The binder covered one face of the β-sheet of a DUF4440 domain-containing protein from Hyphomicrobiales, along with the loops at its edges. That surface has a hydrophobic middle and a rim of charged side chains, many of them arginines. The binder, an 89-residue miniprotein, lay across it with its second and third helices.

Target sequence: MKGRALATLLMGSWALTGSPAIADTTAEKAIRDALTRWTADFNARDASRICDLFAPDLRYDFRGQPERDFNAMCSGLKQALADRSKTLSYAFDIKEIIVSGDMAIVRLVWTSKLSRSDSGQVIETKEPGLDVFRRQPDGMWRISRYMAYEAP

Starting binder sequence: MDKEEIVRLIEEGMRKAQLEKGEDISPEEAEALKRIAREAATIIQYNLEAYAYADSVGEDEGDYETYDALKRSLDEVIDDFAELLAKMR

This is the structural model for those sequences.
């Protein structure tokens, strides 16, 4: 049975508002899910959707690379997944998310693990960073600005 | 440009946006924005140093396009933070 209306009557501030808190919670979940899905795809070396996390107007800053757009990011990710001499995997730790309307900023730390096939050596690197997410016309949240550095 | 100057520029842009907002954000939001601004400054500094190192290896320094790209990144960050604050109204 649905007691939709009943439960609320209210209480319902919760039920009656499109408050920023409710929108923030939904947006936060979408953003966490997007990062989780991307990470799972990357670690499974599944390139089919690896660029979908990023907006077409992406500008990113990492390793001082001069090319900072969507094509550079997507090309680099596909090259990393195609390279058989190395295996790269990621995990992330979100430190905070601030959502405001159709925009959000995420502060997080990525941890990369690089395993070389010729030596078995594994190098672990922390990559503190910021993601600016924007809700796209299709309703999906995508990264429009990515910036990070490799911590010593 | 060093990290402290970058932090100052980001914080000034945020301060201007907050004044235009006309309503205080919560203390928790303010502290989170400070942490984000400091992280942005650290990232920009590291990327500027990486640009400078790559440019200096075996060649001339002073690549204006690299410096200009990094400065535009700072301006973009300031604009994004100002937009975020404006939307909190």
């Amino acid at each position: 049975m649905k007691g939709r209306a009943l439960a609320t009557l209210l209480m319902g501030s919760w039920a009656l508002t499109g408050s920023p808190a409710i929108a923030d919670t939904t947006a936060e979940k979408a953003i966490r899910d997007a990062l989780t899905r991307w990470t799972a795809d990357f670690n499974a070396r599944d390139a089919s959707r690896i660029c979908d996390l990023f907006a077409p107007d992406l500008r990113y800053d990492f390793r001082g690379q001069p090319e900072r757009d969507f094509n550079a990011m997507c090309s680099g990710l596909k090259q990393a997944l195609a390279d058989r001499s190395k295996t790269l995997s990621y995990a992330f730790d979100i430190k905070e998310i601030i959502v405001s309307g159709d925009m959000a900023i995420v502060r997080l730390v990525w941890t990369s693990k690089l395993s070389r096939s010729d030596s078995g050596q594994v190098i672990e690197t922390k990559e503190p960073g910021l993601d600016v997410f924007r809700r796209q016309p299709d309703g999906m949240w995508r990264i429009s600005r990515y910036m990070a550095y490799e911590a010593p | 440009m060093d990290k402290e100057e970058i932090v100052r520029l980001i914080e000034e842009g945020m301060r201007k946006a907050q004044l235009e907002k006309g309503e205080d954000i919560s203390p928790e939001e303010a502290e989170a924005l400070k942490r984000i601004a400091r992280e942005a400054a650290t990232i920009i500094q590291y990327n500027l140093e990486a640009y400078a190192y790559a440019d200096s290896v075996g060649e001339d320094e002073g690549d204006y396009e690299t410096y200009d790209a990094l400065k535009r990144s700072l301006d973009e960050v300031i604009d994004d933070f100002a937009e975020l604050l404006a939307k909190m109204r």

All structures and effects described here came from computational prediction, and none was measured. Each round changed the parent sequence, meaning the best design up to that point.

## Round 1

Arg35Ser/Val77Asn/Phe81Val/Lys87Ala altered both helices. The binder's Arg35 and Lys87 had formed salt bridges with the target's Glu96 and Asp102, while Val77 and Phe81 rested on target Met147 and Ile105. Following these changes, the complex showed severely impaired predicted binding, and they were dropped. No reliable binding mode emerged. Lost charge pairs and reduced hydrophobic contact could both have contributed.

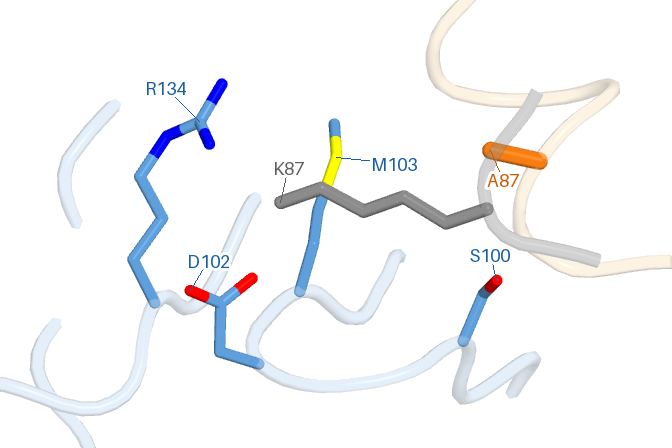
Lys87Ala laid onto the parent's pose near target Ser100, Asp102 and Arg134, with the old side chain gray, the new one orange and target residues blue. Each close-up shows one of several predicted models, with close polar atoms joined by dashes; the text follows the consensus of the predictions, so the two can differ.

## Round 2

In Ile36Glu/Thr42Met, the binder's Ile36 had nestled among target Ile98, Ile105, Arg107 and Leu130, and Thr42 had touched target Tyr149. The variant lost much of its predicted affinity and was discarded. It could not be placed with confidence, plausibly because a carboxylate is costly to bury among aliphatic side chains, though the methionine may share the blame.

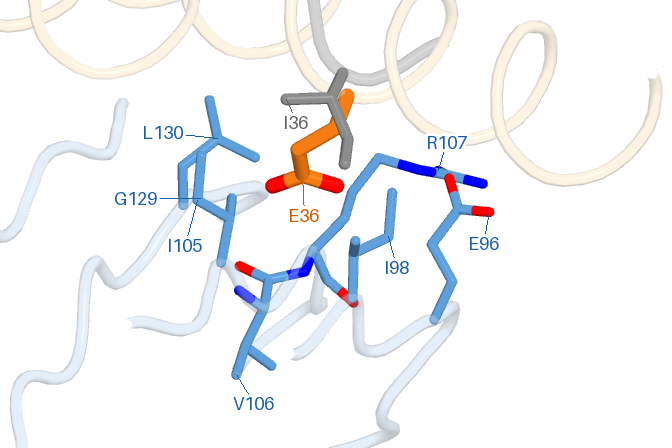
Ile36Glu overlaid on the parent's pose, with target Ile98, Ile105, Arg107 and Leu130.

## Round 3

Asn47Thr/Lys87Tyr replaced the binder's Asn47, which hydrogen-bonded to the target backbone at Phe62, Arg63, Gly64 and Ala148, and Lys87, the partner of target Asp102. The computed effect was strongly unfavorable for binding, so the parent sequence stayed. The model found no convincing pose. Threonine probably cannot reproduce the amide's reach, and tyrosine supplies no positive charge.

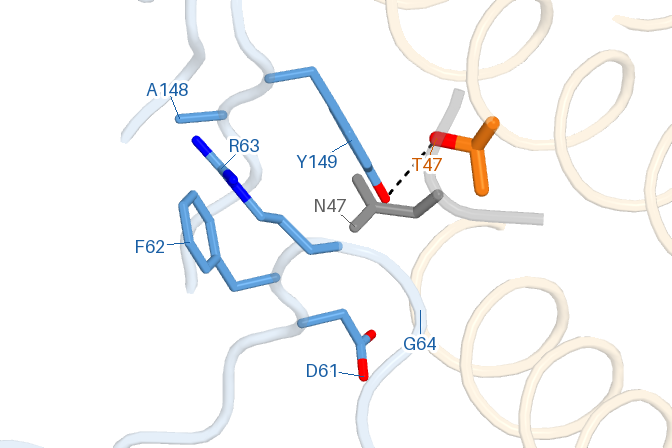
Asn47Thr beside target Phe62, Arg63, Gly64 and Ala148.

## Round 4

Next came Ala32Tyr/Tyr51Arg/Asp80Met/Glu83Met. The binder's Ala32 had touched target Ile98, and Tyr51 the target's Gly64 and Gln65. Asp80 had paired with target Arg134 and Arg145, and Glu83 with Arg134. After these substitutions, modelled binding was far weaker, and none was kept. With no trustworthy complex to inspect, one likely cause was that the target's arginines had lost their acidic partners.

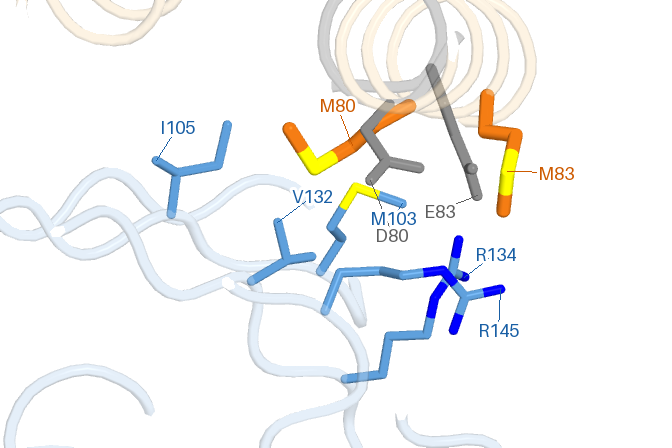
Asp80Met and Glu83Met near target Met103, Arg134 and Arg145.

## Round 5

Ala32Glu/Ala69Met enlarged two binder alanines, the first lying against target Ile98 and the second just grazing target Arg68. This variant was predicted to lose a great deal of affinity and was set aside. Its placement was uncertain. The spot against Ile98 may have little room for a larger, polar residue, although neither change was tested alone.

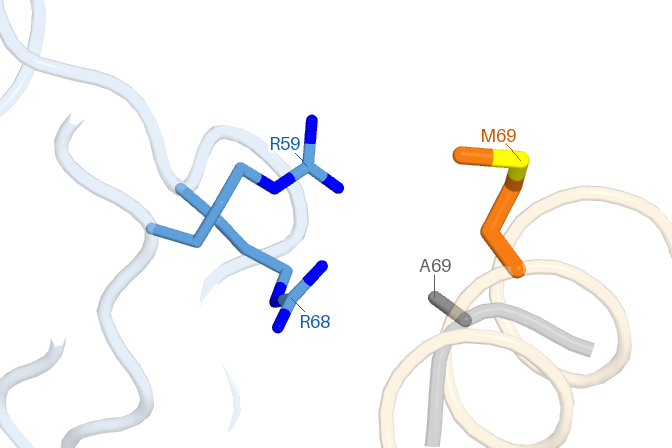
Ala69Met superimposed on the parent's pose, near target Arg59 and Arg68.

## Round 6

In Asp55Lys/Glu76Asp, the binder's Asp55 had no stable target contact, while Glu76 bridged to target Arg68 and Arg145. The predicted effect was favorable for binding, and both changes entered the parent sequence.

Asp76 kept the salt bridge to Arg145 and traded Arg68 for target Arg59, despite coming near target Glu67. The binder's Asn47 also settled against target Gly64. The shorter acid may fit this basic rim better, but Lys55, still without a steady contact, could have helped indirectly.

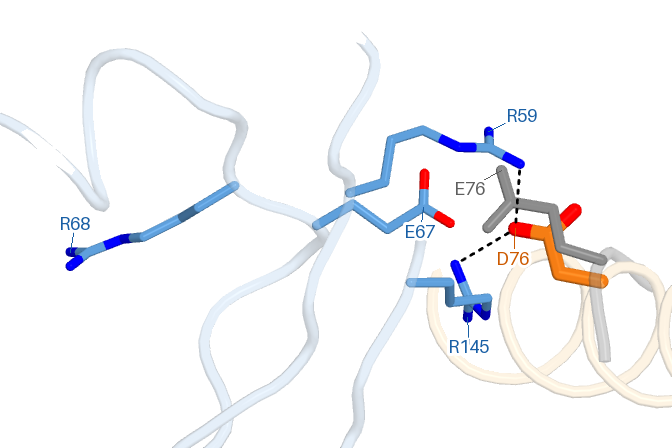
Glu76Asp among target Arg59, Glu67, Arg68 and Arg145.

## Round 7

Arg35Lys/Leu84Phe changed the binder's partner for target Glu96, together with a leucine packed among target Ile98, Ser100, Met103 and Ile105. With these changes, predicted binding fell sharply, and the parent sequence was retained. No dependable pose was found. A phenyl ring may crowd the leucine's niche, and lysine lacks arginine's broad hydrogen-bonding head.

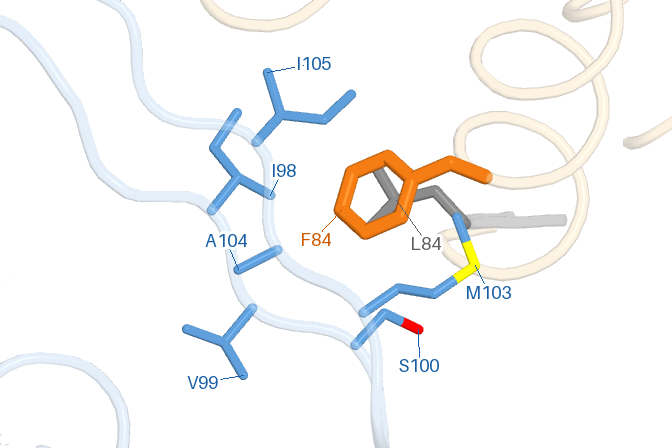
Leu84Phe with target Ile98, Ser100, Met103 and Ile105.

## Round 8

Before Asn47Leu/Val77Ile, the binder's Asn47 hydrogen-bonded to the backbone of target Arg63 and Gly64, and Val77 lay on target Met147. The variant lost much of its computed affinity and was not taken forward.

The binder adopted a different pose, with Leu47 on target Leu130 and Ile77 against target Leu130, Val132 and Met147. Leucine's side chain cannot hydrogen-bond, so the change may have released an anchor that set the binder's orientation.

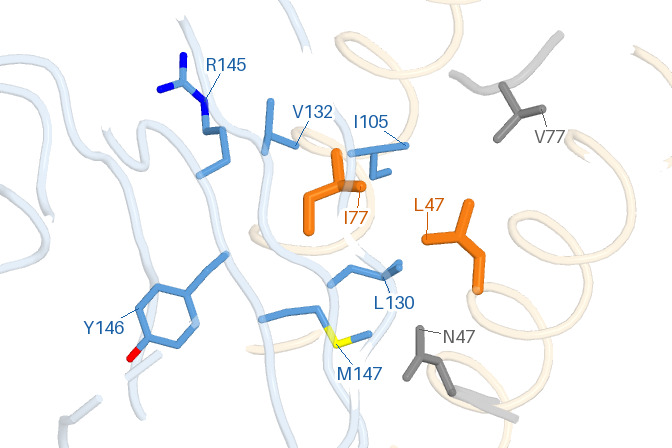
Asn47Leu and Val77Ile, with the old binder laid onto the new pose, near target Leu130, Val132 and Met147.

## Round 9

Tyr46Phe/Asn47Ala took the hydroxyl from the binder's Tyr46, which leaned on target Tyr149 and Pro152, and the amide from Asn47, which bonded to the target backbone. The expected effect on binding was heavily unfavorable, and the pair was abandoned. The model could not settle on a complex, again consistent with a need for the asparagine's hydrogen bonds.

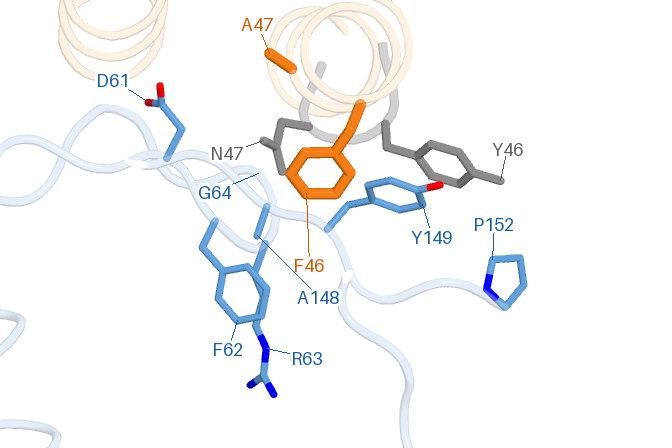
Tyr46Phe and Asn47Ala laid onto the parent's pose, near target Arg63, Gly64, Tyr149 and Pro152.

## Round 10

Ala32Glu/Tyr46Phe recombined two earlier changes, at binder residues touching target Ile98 and target Tyr149 and Pro152, respectively. Following them, the complex showed greatly impaired predicted binding, and the parent sequence stood. No credible pose resulted. Glutamate beside Ile98 seemed the harsher change chemically, but each had now appeared in two losing pairs, so neither could be cleared.

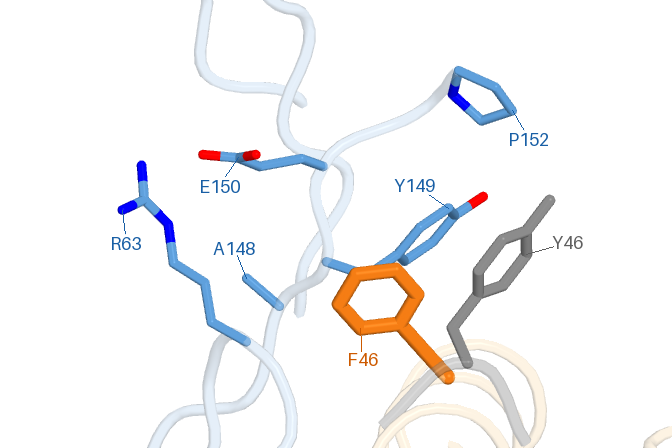
Tyr46Phe overlaid on the parent's pose, beside target Tyr149 and Pro152.

## Round 11

In Leu33Tyr/Lys87Arg, the binder's Leu33 had touched target Ile98, and Lys87 had contacted target Ser100 and Asp102, close to target Arg134. The variant suffered a large loss of modelled affinity and was dropped.

Tyr33 still reached Ile98, and Arg87 kept the Asp102 salt bridge while resting on target Met103. However, binder Leu84 slipped off Ile98, and Ile36 off target Arg107. The bulkier residues may have loosened the central packing, though these shifts hardly explain so large a loss.

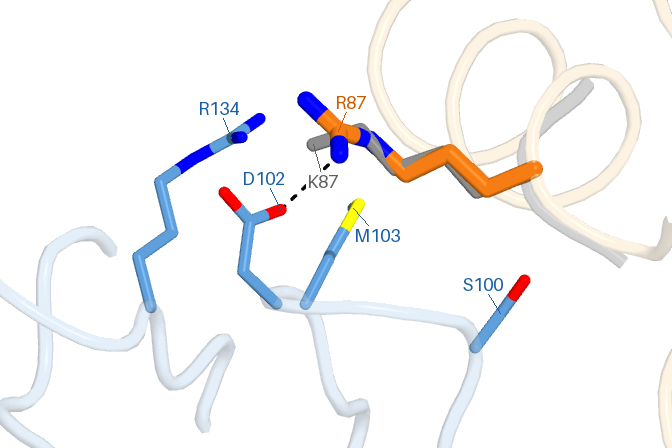
Lys87Arg near target Ser100, Asp102, Met103 and Arg134.

## Round 12

Leu33Lys/Glu83Val replaced the binder's Leu33, on target Ile98, and Glu83, which lay on target Met103 and paired with target Arg134. The prediction was decidedly unfavorable for binding, so neither change was kept.

Lys33 made no lasting contact, and Val83 only brushed Met103. Binder Met88 moved onto target Ile98 and Ser100, but Leu84 left Ile98. Losing the salt bridge and disturbing the leucine probably outweighed that new packing.

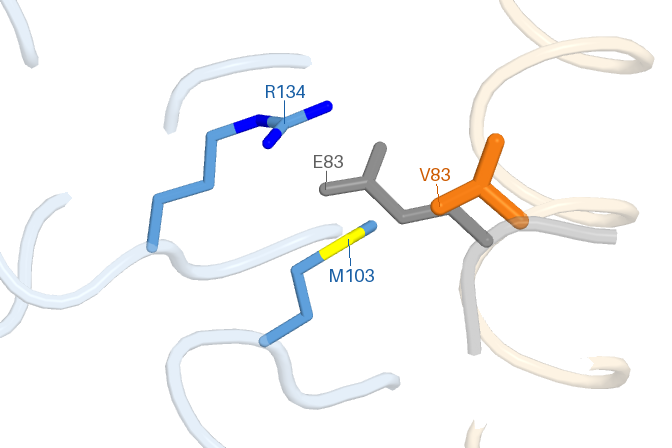
Glu83Val beside target Met103 and Arg134.

## Round 13

Tyr46Lys/Tyr64Met removed two binder tyrosines, the first packed against target Tyr149 and Pro152, the second without a consistent target contact. After these changes, predicted binding improved, and both joined the parent sequence.

Lys46 held on to Tyr149 alone, and Met64 stayed clear of the target. Binder Asn47 and Thr66 picked up target Phe62 and Pro66, respectively, while Leu33 left target Ile98 and the binder's tail lost its hydrogen bonding with target Ser100. Position 46 evidently did not need a ring, but these mixed contacts do not explain the gain.

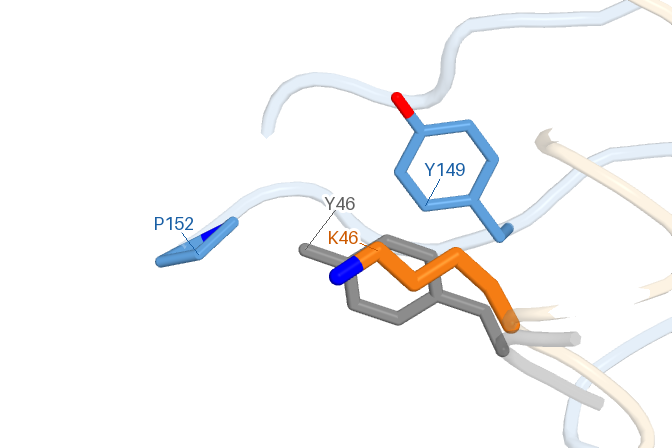
Tyr46Lys with target Tyr149 and Pro152.

## Round 14

Arg35Lys/Asp60Ala changed the binder arginine paired with target Glu96 and a loop aspartate that made no steady target contact. The variant was predicted to bind far more weakly and was discarded. It had no well-defined pose. As in round 7, lysine may have been a poor substitute despite its charge, although Asp60 could have mattered to the binder's fold.

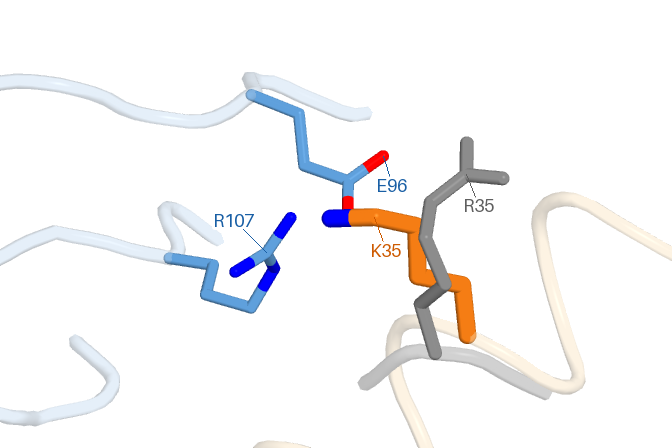
Arg35Lys superimposed on the parent's pose, near target Glu96 and Arg107.

## Round 15

In Ile36Lys/Phe81His, the binder's Ile36 had sat among target Ile98, Ile105, Arg107 and Leu130, with Phe81 also on Ile105. The computed effect was very unfavorable, leaving the parent sequence unchanged. No reliable complex formed. Charges of both signs at position 36 had now accompanied large losses, suggesting that this patch needs a nonpolar partner.

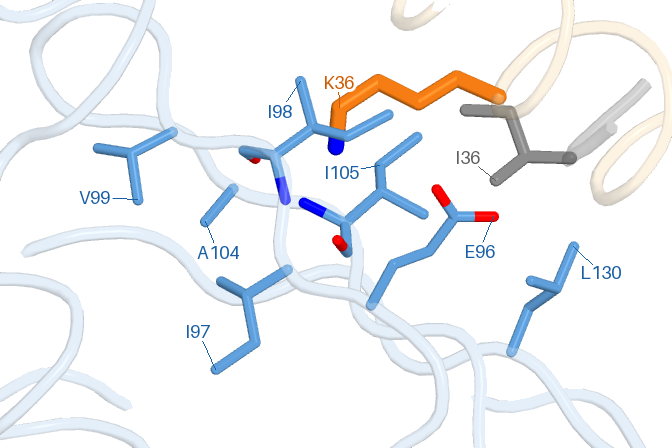
Ile36Lys laid onto the parent's pose, with target Ile98, Ile105 and Leu130.

## Round 16

Asn47Ala/Ser73Tyr/Phe81Met/Leu84Phe altered the binder's backbone-bonding Asn47, a serine skimming target Asp61 and Glu67, and two residues on target Ile105. Following these changes, modelled binding was drastically impaired, and all were dropped. The binder's position was unresolved. Asn47Ala and Leu84Phe had each featured in an earlier loss, making them reasonable but unproven suspects.

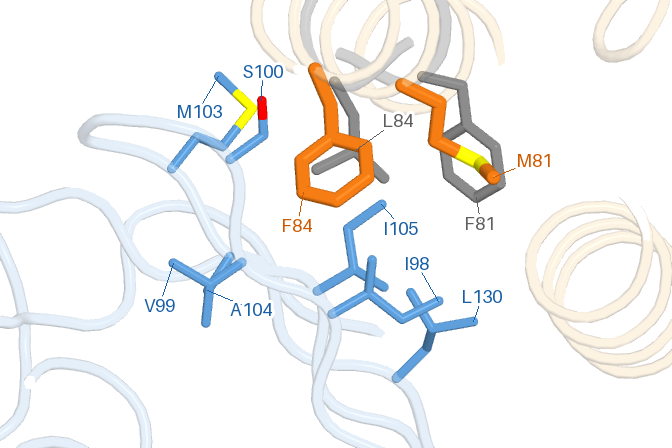
Leu84Phe and Phe81Met near target Ile98, Met103, Ile105 and Leu130.

## Round 17

Ile36Leu/Glu39Phe/Val77Ile/Phe81Val reworked the middle of the interface. The binder's Ile36 had touched target Ile98, Ile105, Arg107 and Leu130, and Glu39 the last two of these. Val77 had rested on target Met147, and Phe81 on Ile105. The variant gained predicted affinity and became the parent sequence.

Leu36 kept the isoleucine's contacts, Phe39 spread across target Arg107, Pro128, Gly129 and Leu130, and Ile77 reached Leu130 as well as Met147. Val81 scarcely met Ile105, and the contacts with target Phe62 and Pro66 disappeared. Better hydrophobic cover around Leu130 probably helped, though no single change can take the credit. Val77Ile and Phe81Val, both seen in earlier losses, were evidently tolerable in this company.

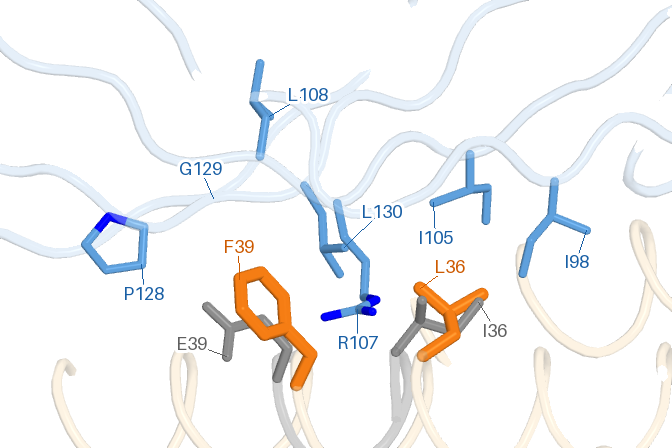
Ile36Leu and Glu39Phe against target Ile98, Ile105, Arg107, Pro128, Gly129 and Leu130.

## What the predictions favor

The best design came from round 17 and combined Ile36Leu/Glu39Phe/Tyr46Lys/Asp55Lys/Tyr64Met/Glu76Asp/Val77Ile/Phe81Val. It had a confidently modelled interface and was predicted to bind far better than the starting binder.

Its sequence: MDKEEIVRLIEEGMRKAQLEKGEDISPEEAEALKRLARFAATIIQKNLEAYAYAKSVGEDEGDMETYDALKRSLDDIIDDVAELLAKMR

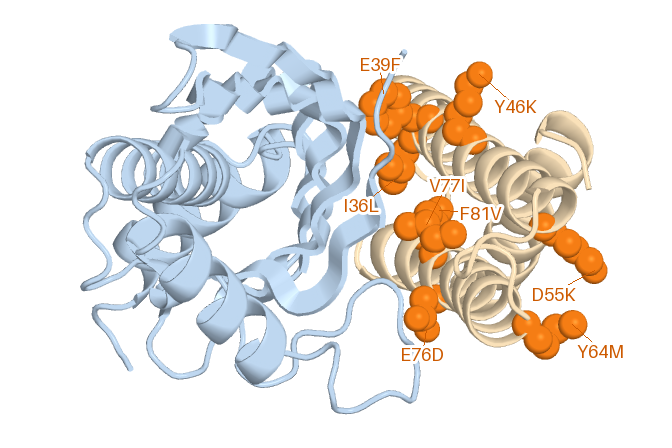
The whole final complex, with the target pale blue, the binder pale orange and the side chains that differ from the start as orange spheres.

The predictions favor a nonpolar center over the target's Ile98, Ile105, Leu130 and Met147. On the binder, that means aliphatic residues at 36, 43, 77 and 84, an aromatic at 39 and a small residue at 32. Around it, they favor matched charges: binder Arg35 for target Glu96, Lys87 for target Asp102, and acids at 76, 80 and 83 for target Arg134 and Arg145. They also favor keeping binder Asn47, which in the best design hydrogen-bonded to the backbone of target Ala148. Binder Thr42 and Lys46 sufficed to cover target Tyr149.

Since changes always came in groups, the warnings are inferences. The predictions argue against charge at binder position 36, glutamate or tyrosine at 32, phenylalanine at 84, removal of the rim's acids, and replacement of Asn47. Even exchanging arginine and lysine at 35 or 87 accompanied large predicted losses, so side-chain shape appears to matter along with charge.